# Nanobody design against PDZ and LIM domain protein 2

The target is PDZ and LIM domain protein 2 with a C-terminal peptide from nonstructural protein 1.

Target sequence: MALTVDVAGPAPWGFRITGGRDFHTPIMVTKVAERGKAKDADLRPGDIIVAINGESAEGMLHAEAQSKIRQSPSPLRLQLDRSTIESEV

Starting nanobody, numbered sequentially along the chain: EVQLQASGGGLVQAGGSLRLSCAASGSIPSNTWMAWYRQSPGKERELVAKSMLEVSLYADSVKGRFTISNDAAKNTVDLQMNSLKPEDTAVYYCNAREVPLSPSERPTKQVWGQGTQVTVSS

Predicted complex (target, then binder):
């Protein structure tokens, strides 16, 4: 499921990521702080980040994605591919 | 071409436990959701649990009772099912689905295993 979330600033955003081109895996949210700005925006573990502030995350190194998120102005806009529980068509 | 083999099903009383195992015949790319689905007669196949890297996701009906885990040494994805209920009776299927690293990659590769029957009696 494709969707966009806006995480209200300023940093810290309250989530962690894994992956990147250097790991041959998608950039994926691993942890969302229970009392943080990402939680308030309904960011969830397992969300795959496909764009950060309109810039495609395809091909980003892990450190690049971390830097763009850390240095983002408010809001941090993330385009996501979210895994759903529903049956796949 | 990877093949998946599900095993571990059987007959168990309500409140009991079973462990399902999904063995892969080859290497599974890291960008892959490994999943367990289930299907009861006359119903649609539903997702039970899925895992990629350090993330595990569960259907609400099984949260707190089922645990999905990867064993890289055995090249398996297991589903530990505790506190089983008659409603958990179904054929359970293992699935692997790659997440494309590039938007231009199509189609997404997906592989299904053969089902293993789980029957929970009252």

All structures and binding outcomes here are computer predictions, not measurements.

## CDR2, CDR3 and the target's strands

Q: What happens when the starting design, our first reference, takes V to K at position 55 in CDR2?

A: Predicted affinity decreases sharply, so the reference stays. Binder V55 rests against target strand residues M28, T30 and G46, whereas the K55 candidate cannot be placed reliably on the target. A compact, branched hydrophobic group probably suits this patch better than a long, charged one.

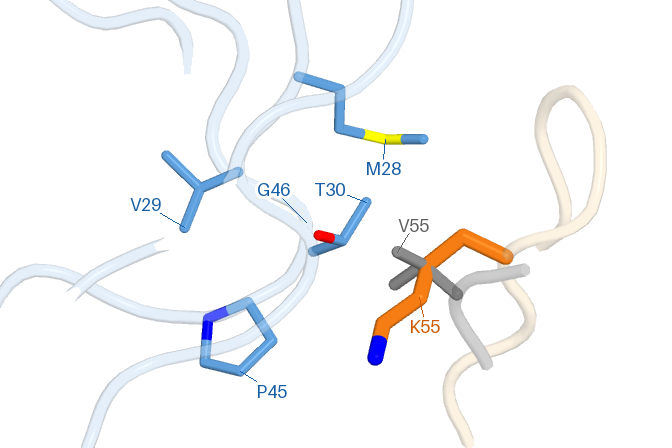
V to K at binder position 55 near target M28, T30 and G46, with the old side chain gray, the new one orange and target residues blue. The close-ups each come from a single predicted structure, whose polar contacts are dashed; the discussion ignores those that don't recur across predictions.

Q: How does a candidate fare with Y to K at position 58 in CDR2, plus S to Q at 102 and P to Q at 103 in CDR3?

A: Predicted affinity is essentially unchanged, and the changes are not kept. Binder position 58 gives up a faint contact with target I85, and position 102 goes from hydrogen bonding with target E58 to grazing it. Where binder P103 lies against target E58, Q103 makes a backbone hydrogen bond with it and reaches target V50. Binder R97 also loses its salt bridge to target E88. Gains and losses may offset each other.

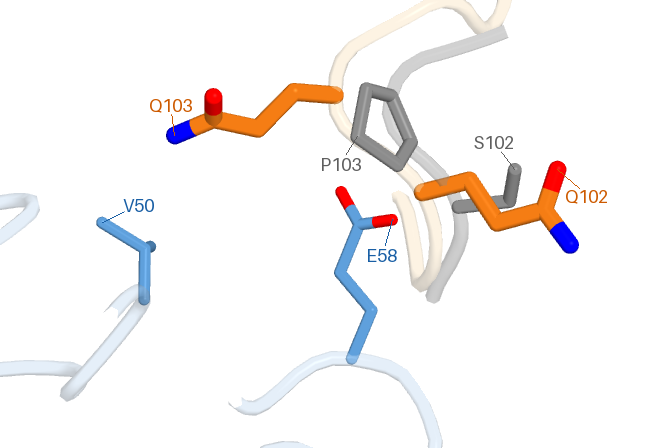
P to Q at binder position 103 and S to Q at 102, with target V50 and E58.

Q: What does E to P at position 54 in CDR2 do?

A: Predicted affinity increases, making this candidate the reference. Binder E54 contacts target T30, while P54 sits against both T18 and T30. Proline removes a charge and restrains the backbone, and its ring may fit well against the threonine methyl groups. The gain comes even though binder L53 lets go of target T25 and M28.

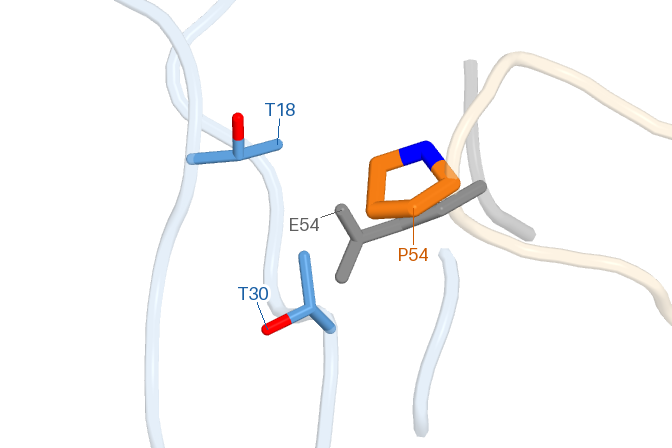
E to P at binder position 54, with target T18 and T30.

## Around the target's H24 to P26 loop

Q: What follows from N to I at position 31 in CDR1?

A: There is a large decrease in predicted affinity, and the change is dropped. Binder N31 only brushes target H24, T25 and P26, yet with isoleucine no dependable binding arrangement emerges. Such light contacts do not explain the loss; asparagine may help shape CDR1.

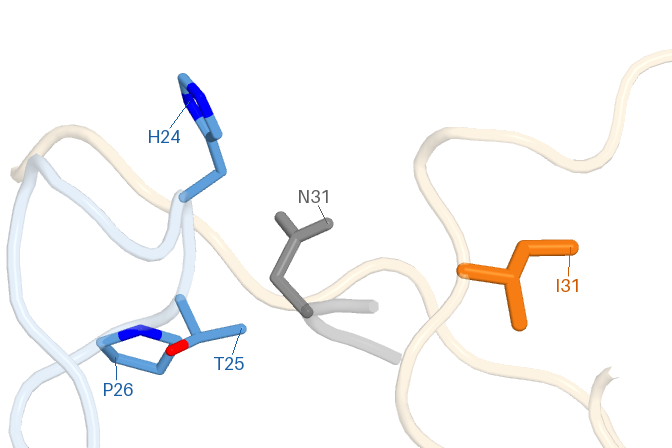
N to I at binder position 31, laid onto the reference pose beside target H24, T25 and P26.

Q: And L to S at position 101 in CDR3?

A: Predicted affinity decreases, so leucine stays. Binder L101 covers target H24, T25 and P26. Serine leaves that loop and makes only a glancing contact with target E58. It is probably too short and polar to replace leucine's hydrophobic surface.

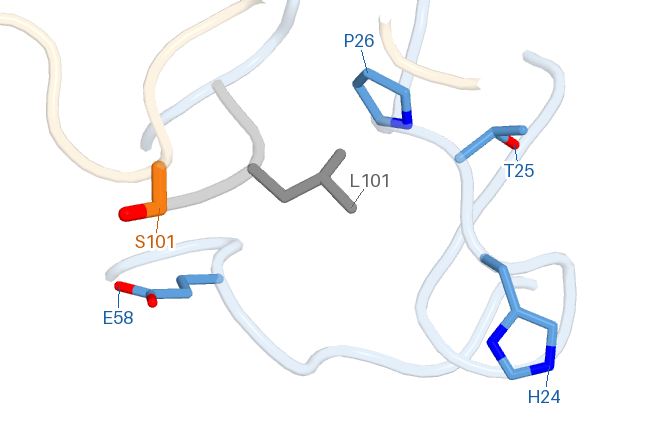
L to S at binder position 101, with target H24, T25, P26 and E58.

Q: What comes of combining S to Y at position 30 in CDR1 with K to I at 50 and M to L at 52 in CDR2?

A: Predicted affinity decreases steeply, and none is kept. In the reference, binder S30 hydrogen bonds to the backbone of target H24, K50 hydrogen bonds to target S83, and M52 lies against target P26 and M28. The candidate's position on the target is uncertain. Isoleucine cannot supply lysine's hydrogen bond, and tyrosine or branched leucine might fit poorly, but their effects cannot be separated.

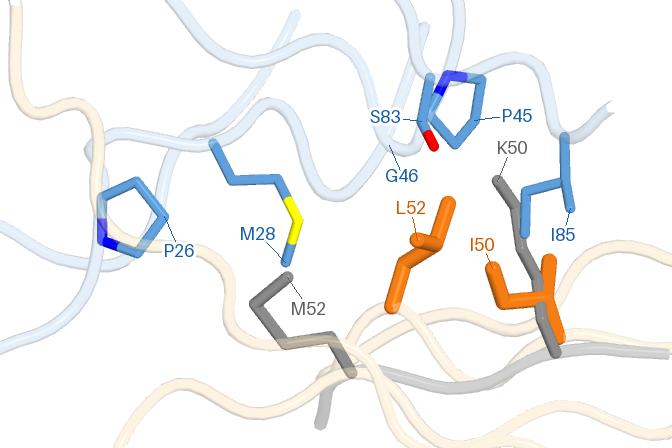
M to L at binder position 52 and K to I at 50, laid onto the reference pose near target P26, M28 and S83.

Q: What about V to I at position 55 in CDR2, with R to V at 97 and L to Y at 101 in CDR3?

A: The reference stands, as predicted affinity decreases greatly. No trustworthy complex is modelled. The changes enlarge the binder side chains facing target M28, T30 and G46 and the target's H24 to P26 loop, and remove the charge that pairs with target E88. Any of these could contribute.

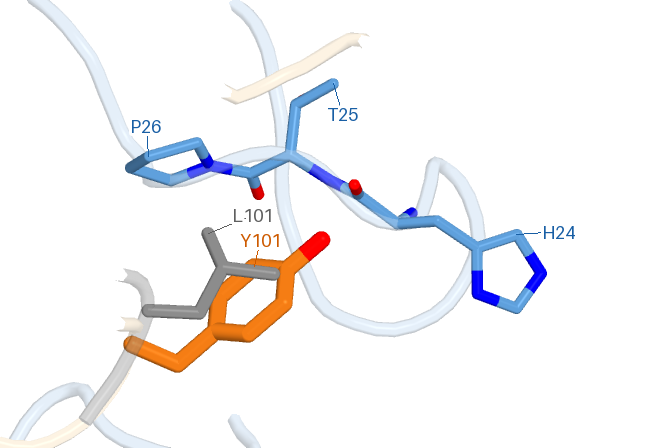
L to Y at binder position 101, with target H24, T25 and P26.

## CDR3 near target E58

Q: How does S to L at position 102 in CDR3 turn out?

A: Predicted affinity increases, and L102 joins the reference. Binder S102 only skims target E58 at this stage, and leucine lightly touches both E58 and G59. Elsewhere, binder K50 gains close contact with target S83, and binder V99 with target P26. Leucine's own contacts are slight, so the benefit may come from how the surrounding interface settles.

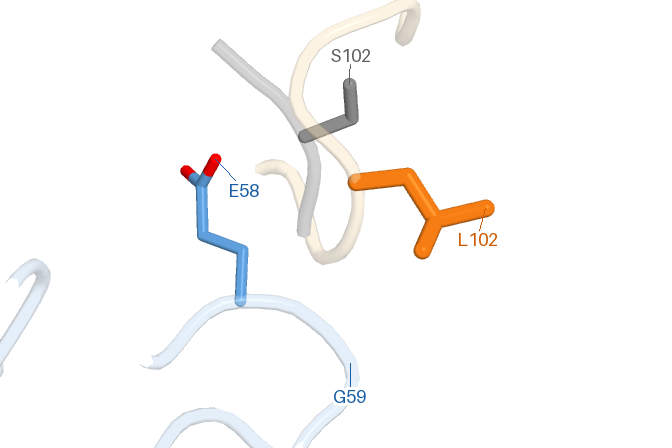
S to L at binder position 102, with target E58 and G59.

Q: What is the result of S to P at position 30 in CDR1, together with R to K at 97 and P to S at 103 in CDR3?

A: This candidate increases predicted affinity, and all three changes carry forward. Binder position 30 trades a hydrogen bond to the backbone of target H24 for contact with target T25. Binder S103 hydrogen bonds to target E58, which proline's side chain cannot do, and L102 settles against the same glutamate.

There are losses too. Binder K97 lacks arginine's salt bridge to target E88, W33 leaves target G46, and V99 leaves target P26. The salt bridge appears dispensable in this combination, but no single change can claim the gain.

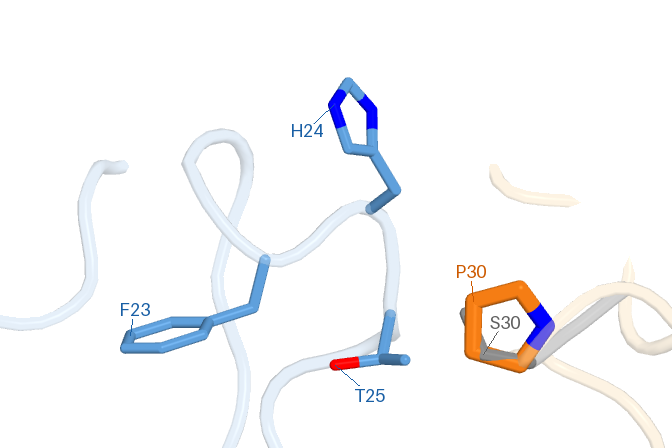
S to P at binder position 30, with target F23, H24 and T25.

## The CDRs across target P26, I48 and S83

Q: Where does M to Y at position 52 in CDR2 lead when joined by L to M at 101 and R to Y at 106 in CDR3?

A: It leads to a large decrease in predicted affinity, and the reference is retained. Binder M52 and L101 both meet target P26, while R106 has no lasting target contact. The candidate has no well-defined placement. Reshaping the side chains around target P26 could spoil the fit, though position 106 may also contribute.

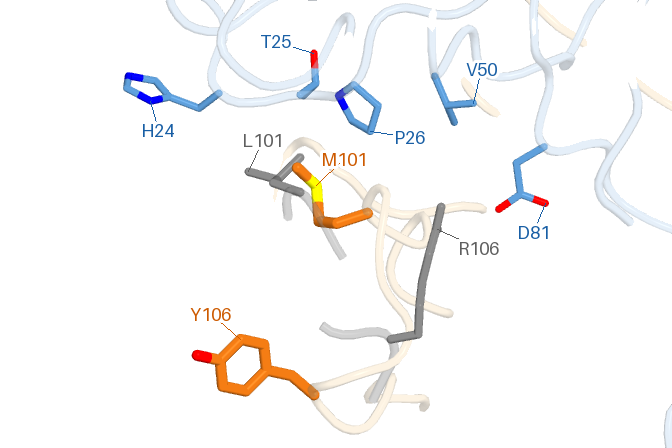
L to M at binder position 101 and R to Y at 106, with target H24, T25, P26, V50 and D81.

Q: What happens with N to D at position 31 in CDR1, plus V to S at 99 and L to I at 101 in CDR3?

A: Predicted affinity decreases heavily, so these are set aside. The modelled arrangement is too uncertain to read contacts from. Aspartate adds a charge where binder N31 borders the target's H24 to P26 loop, and isoleucine moves the branch point of binder L101, which covers it. Serine removes hydrophobic surface where binder V99 meets target I48. Which matters most is unresolved.

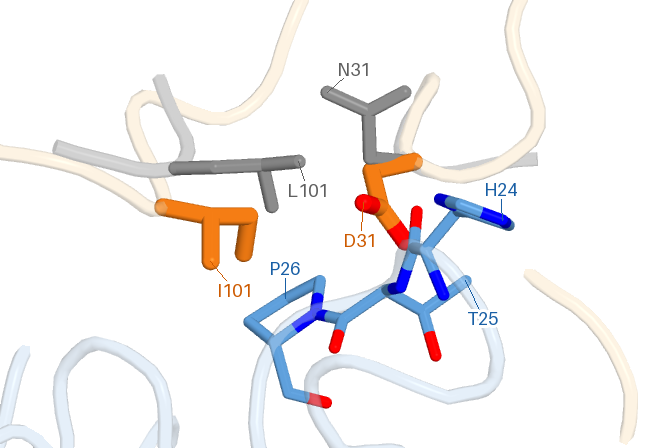
L to I at binder position 101 and N to D at 31, laid onto the reference pose by target H24, T25 and P26.

Q: What does N to H at position 31 in CDR1 do on its own?

A: Predicted affinity decreases by a wide margin, and N31 remains. Histidine brushes target H24, T25 and P26 much as asparagine does. However, binder M52 and L101 both lose contact with target P26, while binder W33 gains contact with target S83. The larger ring may displace its neighbors. Together with the isoleucine result, this suggests that the small amide has a structural role.

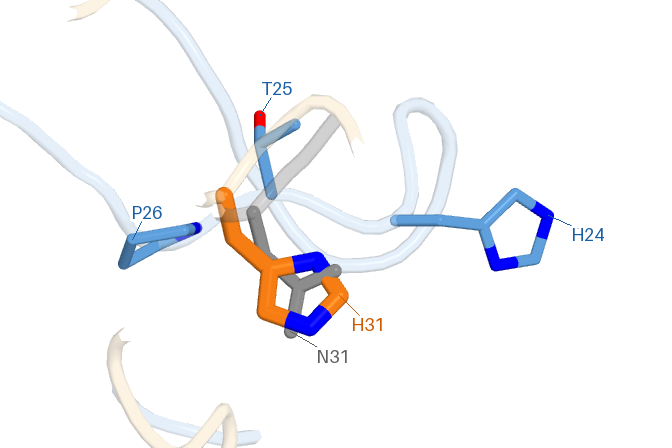
N to H at binder position 31, with target H24, T25 and P26.

Q: How do K to Q at position 50 in CDR2, V to F at 99 and L to M at 102 in CDR3 fare together?

A: They greatly decrease predicted affinity and are not adopted. In the reference, these binder positions meet target S83, I48 and E58, respectively; the candidate yields no convincing complex. Glutamine may not reach as far as lysine, and phenylalanine may crowd target I48, but neither idea is tested alone.

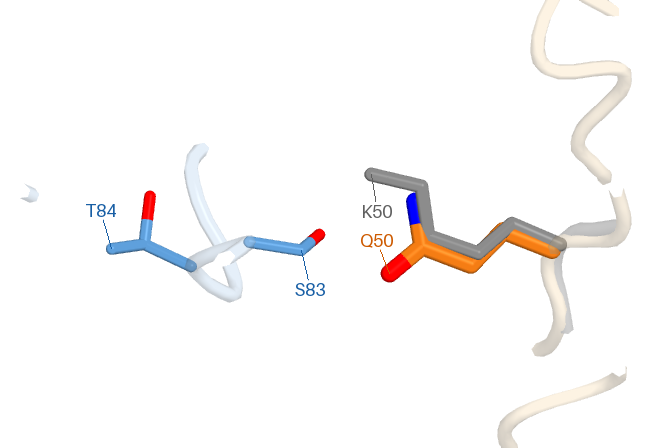
K to Q at binder position 50, laid onto the reference pose near target S83 and T84.

## Along the CDR2 and CDR3 loops

Q: What is the effect of R to Y at position 106 in CDR3 by itself?

A: Predicted affinity decreases, so arginine is kept. Neither side chain holds a consistent target contact. Binder P30 gains contact with target H24, but binder S103 loses its hydrogen bond to target E58. The effect is probably indirect, through the shape of CDR3.

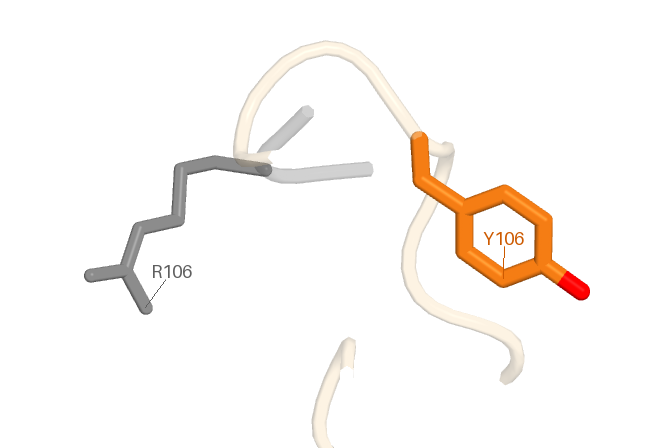
R to Y at binder position 106, with the old binder laid onto the new pose and no target residue close enough to draw.

Q: And L to Y at position 57 in CDR2?

A: The decrease in predicted affinity is large, and the reference holds. Binder L57 sits in light contact with target P45 and S83, and the tyrosine candidate cannot be positioned with confidence. There may be too little room for an aromatic ring, although the contacts alone do not show this.

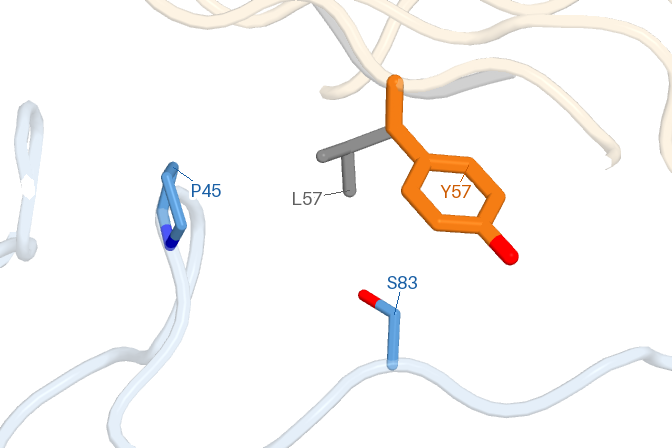
L to Y at binder position 57, with target P45 and S83.

Q: What does P to E at position 54 in CDR2 do to the current reference?

A: Predicted affinity decreases strongly, so proline stays. Glutamate keeps contact with target T30 but loses T18, and binder M52 loses target P26. Binder L53 regains target T25 and M28, evidently without compensating. The swap favors proline in both directions, supporting the idea that it fits the threonines and organizes CDR2.

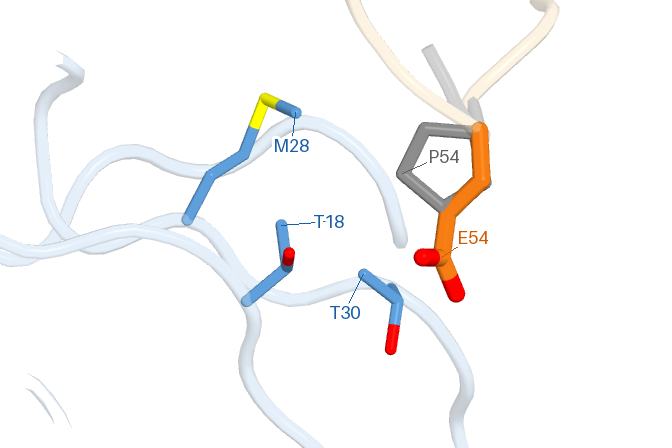
P to E at binder position 54, with target T18, M28 and T30.

Q: What follows from S to N at position 103 in CDR3?

A: Predicted affinity decreases, leaving serine in place. Binder S103 hydrogen bonds to target E58, whereas asparagine makes no persistent target contact. Both can donate hydrogen bonds, so the short hydroxyl probably has the more suitable geometry here.

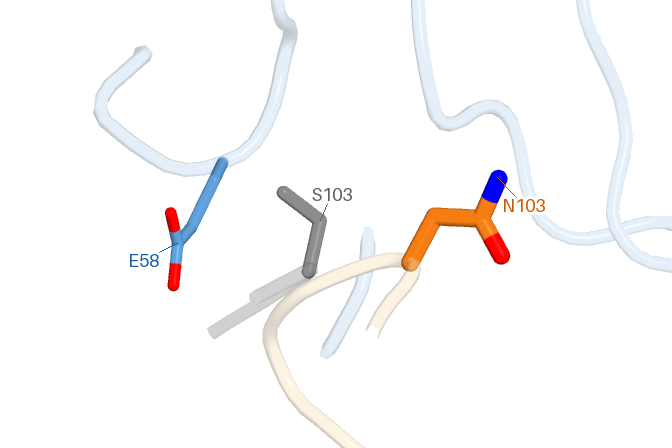
S to N at binder position 103, with target E58.

## The whole interface

The best design carries S to P at position 30, E to P at 54, R to K at 97, S to L at 102 and P to S at 103. Its predicted affinity is far higher than the starting design's, and its interface is modelled with confidence.

Final sequence: EVQLQASGGGLVQAGGSLRLSCAASGSIPPNTWMAWYRQSPGKERELVAKSMLPVSLYADSVKGRFTISNDAAKNTVDLQMNSLKPEDTAVYYCNAKEVPLLSSERPTKQVWGQGTQVTVSS

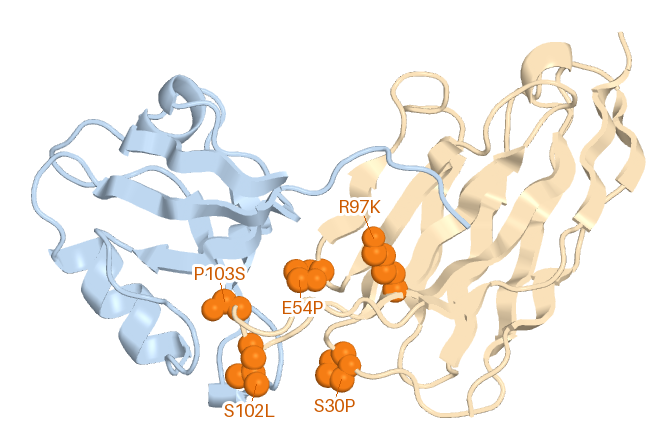
The final complex, with the target pale blue, the binder pale orange and side chains that differ from the start as orange spheres.

## What this target wants from a binder

The predictions favor a closely fitted, mostly nonpolar surface. On the target's strands, that means proline at binder position 54 against T18 and T30, and compact V55 against M28, T30 and G46. On the target's H24 to P26 loop, they favor a leucine-sized hydrophobic group at binder position 101, with asparagine nearby at 31. Beside target E58, they favor leucine at binder position 102 and a short hydrogen-bond donor, serine, at 103.

The favored design also places binder P30 against target T25, W33 against M28, M52 against P26 and M28, V99 against I48, and framework L47 against I85. Binder K50 hydrogen bonds to target S83. None of these positions is varied alone, so their individual requirements are less certain. A salt bridge to target E88 appears optional.

The predictions argue against lysine at binder position 55, glutamate at 54, serine at 101 and asparagine at 103. They also disfavor isoleucine or histidine at 31 and tyrosine at 57 or 106, positions that matter despite having little or no direct contact with the target.